Changing a minibinder against IscA, variant by variant

The target is the Fe-S cluster assembly iron-binding protein IscA from Bacillota, or possibly one domain of it: MIVITEKAINFLNKKGRREVIIEYPEYRASCECAFVQVPEIFAKKPKTEENYCKTVVDGVEVFLSKQVALPAENDVTIDLDSFLGIKSLTVSGFKSED

The starting design is a 75-residue minibinder: QLKFPPEFLDVSADDLMALYNAFGGNLDLFRRFVDAVDAMVFLLMRLAPSKLSRRQMREIRKMRRFVRRAYRALQ

This is the structural model for those sequences.
Amino acid sequence: MIVITEKAINFLNKKGRREVIIEYPEYRASCECAFVQVPEIFAKKPKTEENYCKTVVDGVEVFLSKQVALPAENDVTIDLDSFLGIKSLTVSGFKSED
Amino acid sequence: QLKFPPEFLDVSADDLMALYNAFGGNLDLFRRFVDAVDAMVFLLMRLAPSKLSRRQMREIRKMRRFVRRAYRALQ
Repeated sequence: MIVITEKAINFLNKKGRREVIIEYPEYRASCECAFVQVPEIFAKKPKTEENYCKTVVDGVEVFLSKQVALPAENDVTIDLDSFLGIKSLTVSGFKSED
Repeated sequence: QLKFPPEFLDVSADDLMALYNAFGGNLDLFRRFVDAVDAMVFLLMRLAPSKLSRRQMREIRKMRRFVRRAYRALQ
């Protein structure tokens, strides 16, 4: 099941955005080569919907990539975090994040 | 100059711009900072990923997210 925290909903509302994508990111930085691949979240519409499963959670359209499997035994959480005061959306609950 | 793609809504762009302006609006200097964070995360993960605590890993993942977003703004 996918849940969204109040902080994340408020952030999306402030941005005027109701669409998010959960997918495996493309490698863009050298540090990413050292990680086990985990899904990431992006506040954007997909260019085409054919590679995604759409669901609506608390008024937010969540486009889950068909390559991403939801865990059967725990929730996937969409939250808001910060680094150096810079806020960004996060997603967690996938097995490789423990 | 720092550019934000139209879909750059998963990050507080104002806060990222404020950090960039703290570097004097110097694109090259800011990129060098982002490169340094990228290299630090890579080295931490290369050396001993199984020895890092869950808290340490969460902090490192924050840095990775920053690097990814910052490079998008630097394109």

The site has three main parts. The binder's N-terminal loop runs beside target F42, A43 and the strand holding K87 to L89. Binder helices 2 and 3 meet the target stretch from R28 to E40, and all three helices reach the hydrophobic target residues F83, L84 or I86. All structures and outcomes here are computed predictions, not laboratory measurements. Each variant is made from the working design, the best so far, and compared with it.

What happens with M63F, in binder helix 3, where methionine rests against target F83?

Result: The variant ranks lower and cannot be placed reliably on the target. A rigid ring may fit this spot less well than flexible methionine.

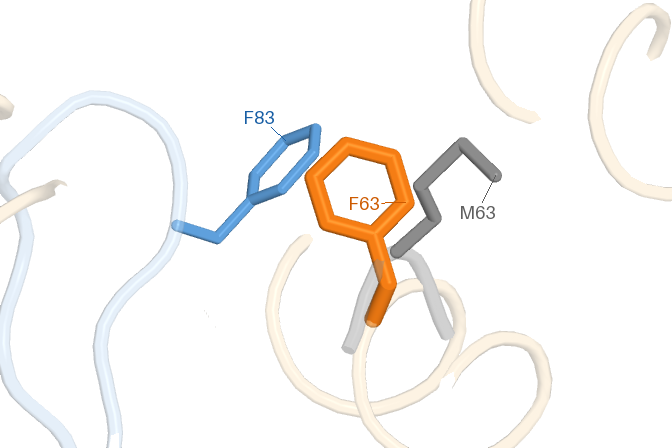
M63F laid onto the earlier pose near target F83, with the old side chain gray, the new one orange and the target's residues blue. Each close-up shows one of several predicted models, with close polar atoms joined by dashes; only those that persist from model to model count as bonds in the text.

How do V41A, F42N and R61H fare together? In helix 2, binder V41 touches target C31 and F35, and binder F42 touches C31 and A34. In helix 3, R61 hydrogen-bonds to the backbone of target S96 and E97.

Result: The combination is predicted to be harmful, and its placement is uncertain. Lost hydrophobic packing around target C31 is a plausible cause, though no single mutation can be blamed.

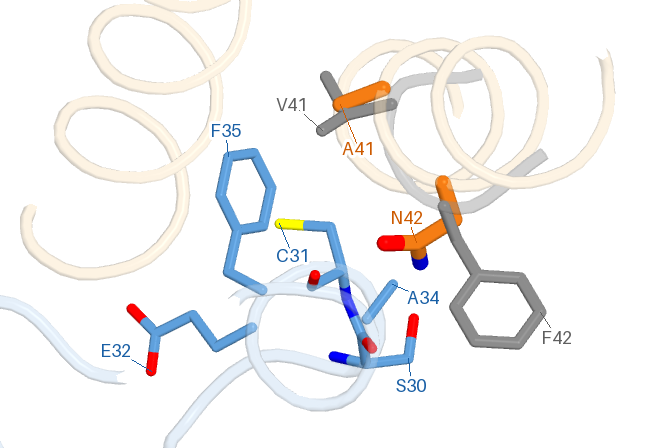
Binder F42N and V41A laid onto the earlier pose near target C31, A34 and F35.

What does F66Y do to a helix 3 ring that lies against target F83 and I86?

Result: It ranks lower, with no dependable model of the complex. Tyrosine adds only a hydroxyl, which may be costly to bury among these nonpolar side chains.

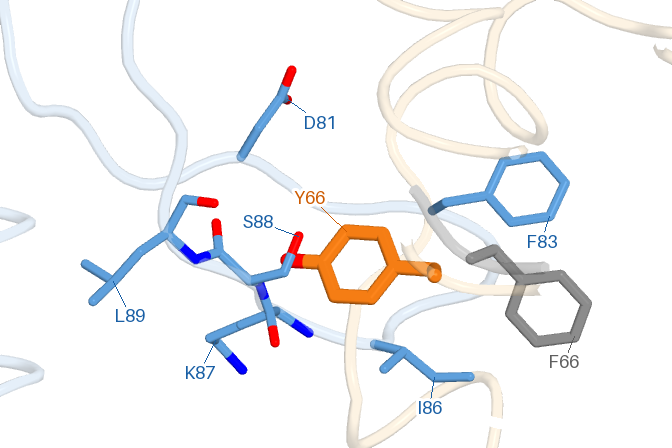
F66Y laid onto the earlier pose near target F83 and I86.

What about D10M? This loop aspartate touches target F42 and A43 and shares a backbone hydrogen bond with target L89.

Result: Methionine is predicted to be harmful, and the binder's position becomes unclear. The longer side chain may interfere with the close approach of the two backbones.

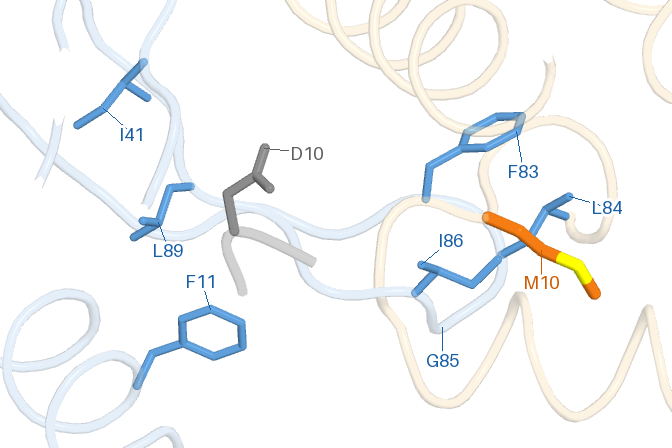
D10M laid onto the earlier pose near target F11, I41 and L89.

How does binder F42W fare, enlarging the helix 2 ring that meets target C31 and A34?

Result: It ranks about the same, so the starting design is retained. Tryptophan finds no steady partner and some contacts elsewhere go, including binder I60 with target F35. The contacts do not explain why this is predicted to be harmless.

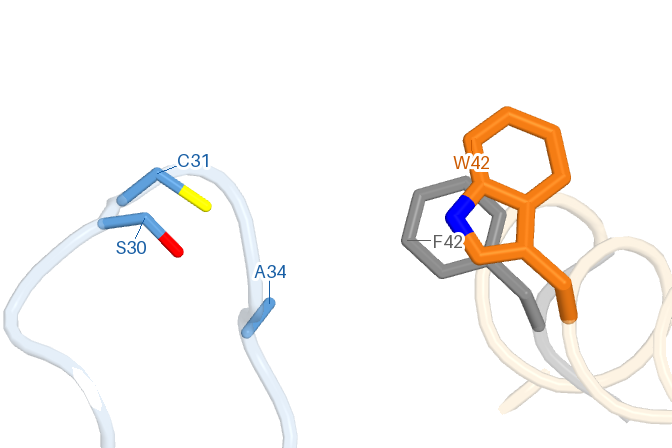
Binder F42W beside target S30, C31 and A34.

What follows from L9Q with R72Y? Loop residue L9 only grazes target F11, K15, R17 and A43, while R72 in helix 3 sits near target R28, another positive charge.

Result: The pair ranks higher and enters the working design. Y72 lies against R28, while Q9 stays as loosely engaged as leucine was. Relief of charge repulsion is a likely reason, although neither mutation is tested alone.

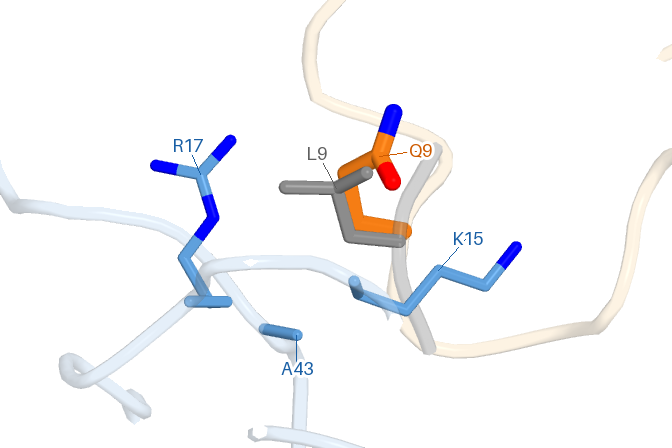
L9Q beside target K15, R17 and A43.

How do F8D, D10S and V67A fare? In the loop, F8 has no steady partner, and D10 touches target F42 and A43 and pairs with the L89 backbone. V67 in helix 3 touches target A29.

Result: The set is predicted to be helpful, and all three are kept. D8 touches target F42 and hydrogen-bonds to the A43 backbone, S10 retains the L89 pairing, and A67 loses A29. Binder Q9 now hydrogen-bonds to target R17 and the A43 backbone, and binder R69 to target S88. A better seated loop may outweigh some lost helix packing.

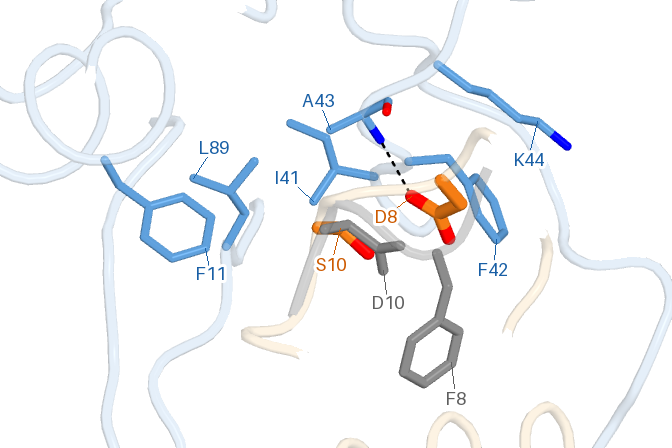
D10S and F8D beside target F42, A43 and L89.

What comes of Q9G and V11I, both in that loop? Q9 touches target K15 and hydrogen-bonds to R17 and the A43 backbone, while V11 rests on target S88.

Result: This variant ranks lower. I11 additionally reaches target I86, but G9 keeps only the backbone bond. Losing glutamine's contacts and loosening the loop may be costly, though V11I could also contribute.

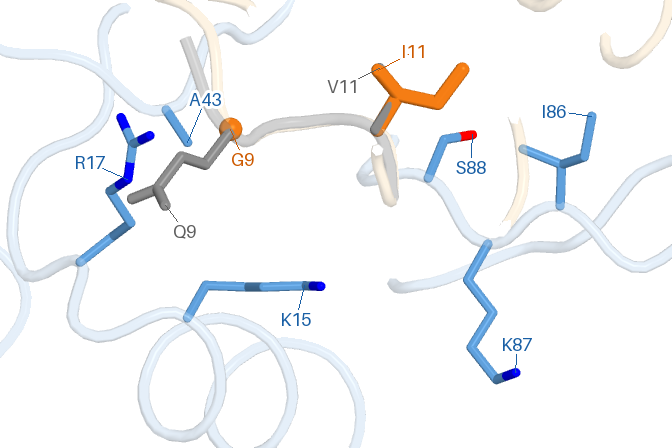
V11I and Q9G beside target K15, R17, I86 and S88.

What about D8N with R68Y? D8 meets target F42 and the A43 backbone. R68 in helix 3 touches target P25 and forms salt bridges with E32 and E40.

Result: Together they are predicted to be harmful. Y68 touches target P25 and F42 but cannot form salt bridges, N8 only brushes the target, and binder Q9 loses its bond to R17. Either removed charge may matter.

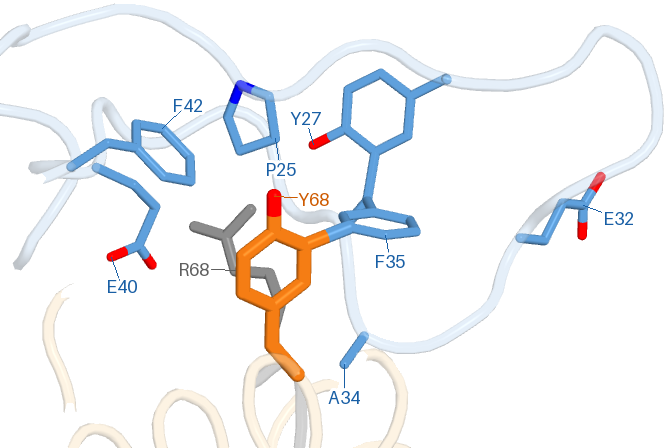
R68Y beside target P25, E32, E40 and F42.

How do E7P, F33M and R68L fare? Loop residue E7 touches target K44, F33 in helix 2 touches target L84, and R68 bridges target E32 and E40.

Result: The variant ranks far lower and has no trustworthy placement. Leucine cannot pair with the glutamates, proline restricts the loop, and methionine replaces an aromatic contact, so the causes cannot be separated.

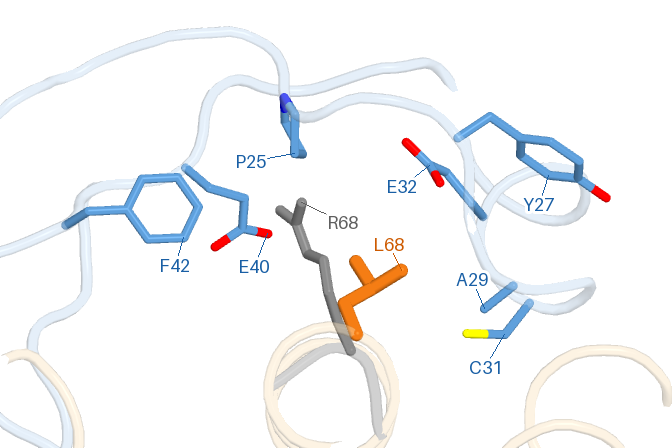
R68L beside target P25, E32 and E40.

What do D8E and D38S do? D8 contacts target F42 and the A43 backbone, while D38 in helix 2 only skims target S30 in the current working design.

Result: They rank lower. E8 keeps aspartate's contacts and adds target K44, but binder E7 loses K44 and Q9 loses its bond to target R17. S38 grazes target C31. The longer glutamate may disturb its loop neighbors, though D38S may share the blame.

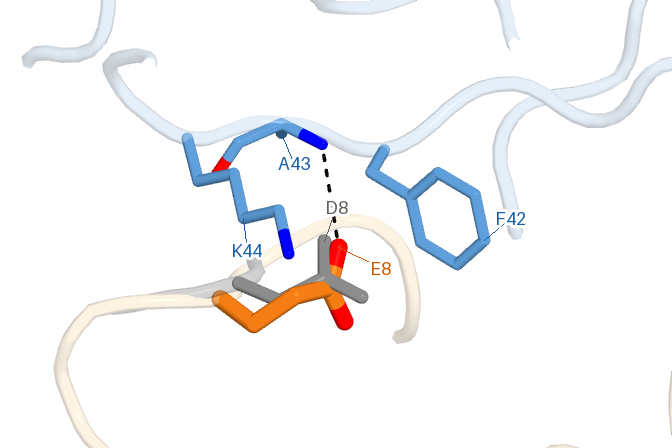
D8E beside target F42, A43 and K44.

What happens with K62R, in helix 3, where lysine forms a salt bridge with target D81?

Result: The variant ranks far higher and becomes the working design. R62 keeps the salt bridge, hydrogen-bonds to the target S82 backbone and lies against F83. Binder F42, M45 and I60 also gain contacts with target C33, A34 and F35, respectively. Arginine's broad, flat guanidinium group may combine charge pairing and packing better than lysine's amine.

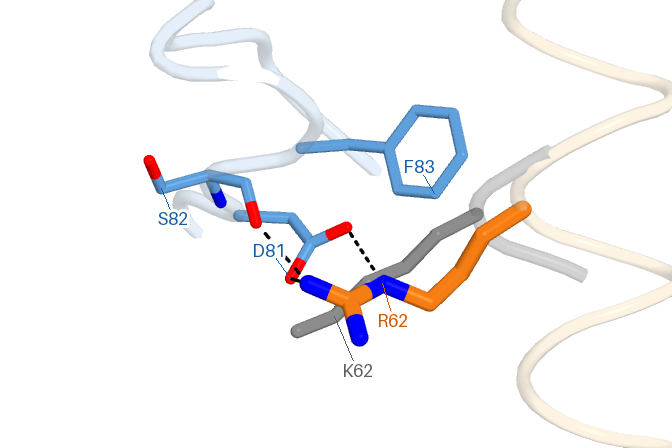
K62R beside target D81, S82 and F83.

How does V11I fare alongside L52F? V11 rests on target S88, and L52, in the loop between helices 2 and 3, has no lasting target contact.

Result: The pair is predicted to be harmful. I11 again adds target I86, F52 finds no partner, and binder S12 loses target F11. Isoleucine may shift the loop unfavorably, but it is not tested alone.

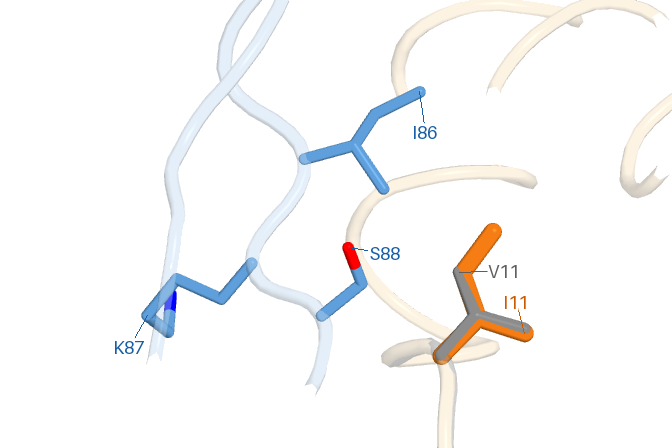
V11I beside target I86, K87 and S88.

What follows from S12D, F42H and L47Q? Loop residue S12 touches target F11 and pairs with the K87 backbone. In helix 2, binder F42 touches target C31 and C33, while L47 has no steady partner.

Result: The variant ranks lower. D12 adds salt bridges to target K15 and K87, but H42 loses the cysteine contacts and binder D38 loses its hold on target A29 and S30. The losses along helix 2 may outweigh the new charge pairs, or aspartate may itself be unfavorable.

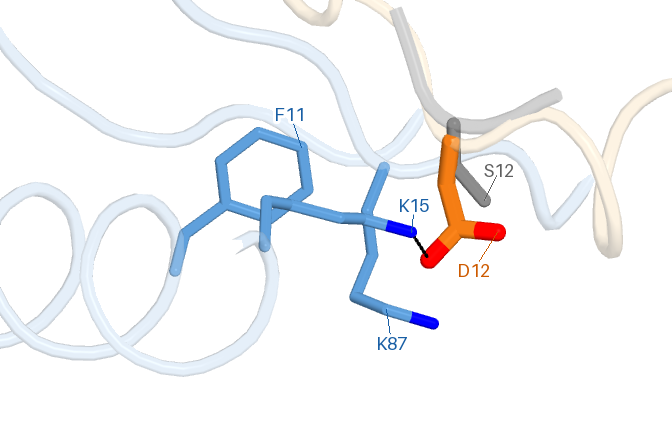
S12D beside target F11, K15 and K87.

What does Q9W do, replacing the loop glutamine that touches target K15 and hydrogen-bonds to R17 and the A43 backbone?

Result: It is predicted to be very harmful. W9 merely lies against R17, and binder E7 loses its backbone bond to that residue too. The bulky ring probably disrupts a polar network that glutamine fits.

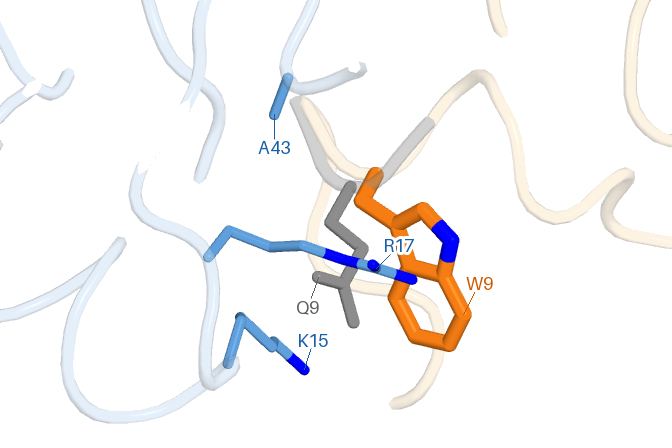
Q9W beside target K15, R17 and A43.

How do L16E, F33E and R62Y fare? L16 in helix 1 brushes target I86, F33 touches target L84, and R62 engages target D81, S82 and F83.

Result: They rank far lower, leaving no reliable picture of the complex. Placing negative charges near a hydrophobic patch and removing the partner of D81 are both plausible causes.

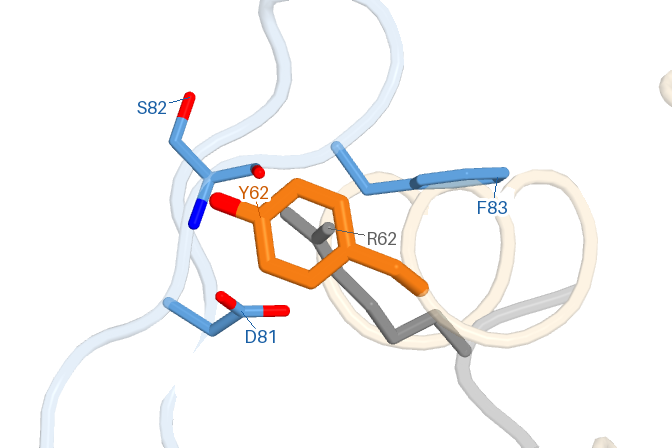
R62Y laid onto the earlier pose near target D81, S82 and F83.

What about S12D, L52F and R62K? S12 meets target F11 and K87, L52 has no steady partner, and R62 holds target D81, S82 and F83.

Result: This combination ranks lower. D12 again bridges target K15 and K87, F52 stays unengaged, and binder Q9 and D38 lose some packing. K62 reaches the same target residues as arginine, so the contacts alone do not explain arginine's advantage. Still, the earlier isolated K62R makes its reversal a likely contributor.

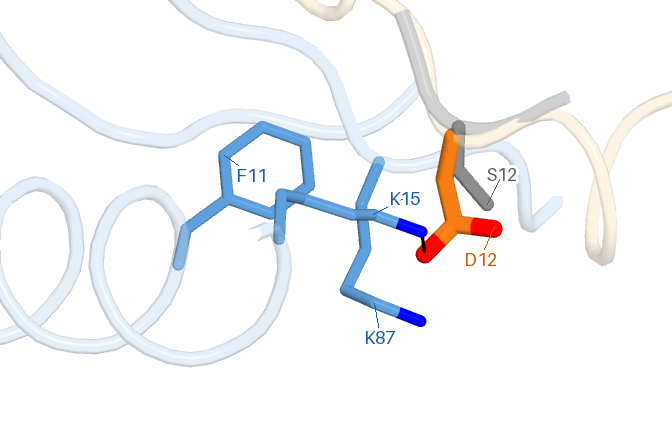
S12D beside target F11, K15 and K87.

The best design overall carries F8D, L9Q, D10S, K62R, V67A and R72Y. It ranks far higher than the start, and its interface is predicted with confidence.

Its sequence is: QLKFPPEDQSVSADDLMALYNAFGGNLDLFRRFVDAVDAMVFLLMRLAPSKLSRRQMREIRRMRRFARRAYYALQ

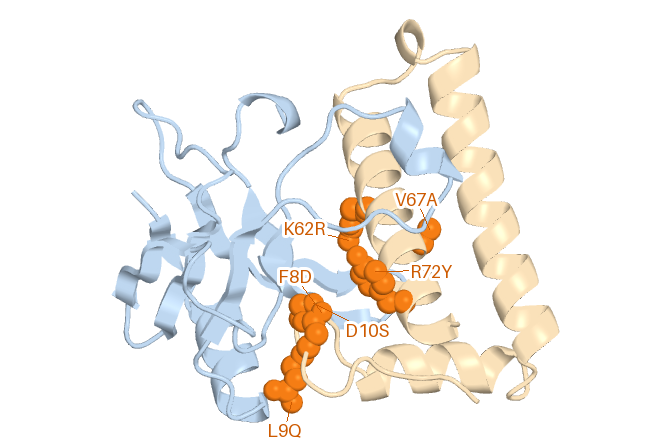
The whole final complex, with the target pale blue, the binder pale orange and the side chains that differ from the start as orange spheres.

What does this target want from a binder? In the N-terminal loop, the predictions favor backbone pairing with target A43, K87 and L89, supported by modestly sized polar side chains: D8, Q9, S10 and S12. Tryptophan at 9 and methionine at 10 each rank lower on their own. Variants carrying I11 or D12 also rank lower despite new contacts at those positions, though always in company with other mutations.

On helix 3, the predictions favor arginine facing the target's acids. The clearest case is binder R62 at target D81, where arginine ranks far above lysine. Binder R68 pairs with target E32 and E40, and both variants that replace it rank lower. Beside target R28, the favored design has neutral Y72 in place of a positive charge.

The predictions also favor keeping the hydrophobic contacts: binder L19, F33, M63 and F66 against target F83, L84 and I86, and binder V41, F42 and M45 against the stretch from target C31 to F35. They argue against a phenylalanine ring at 63, a hydroxyl at 66, and combinations that put polar or charged side chains into either patch.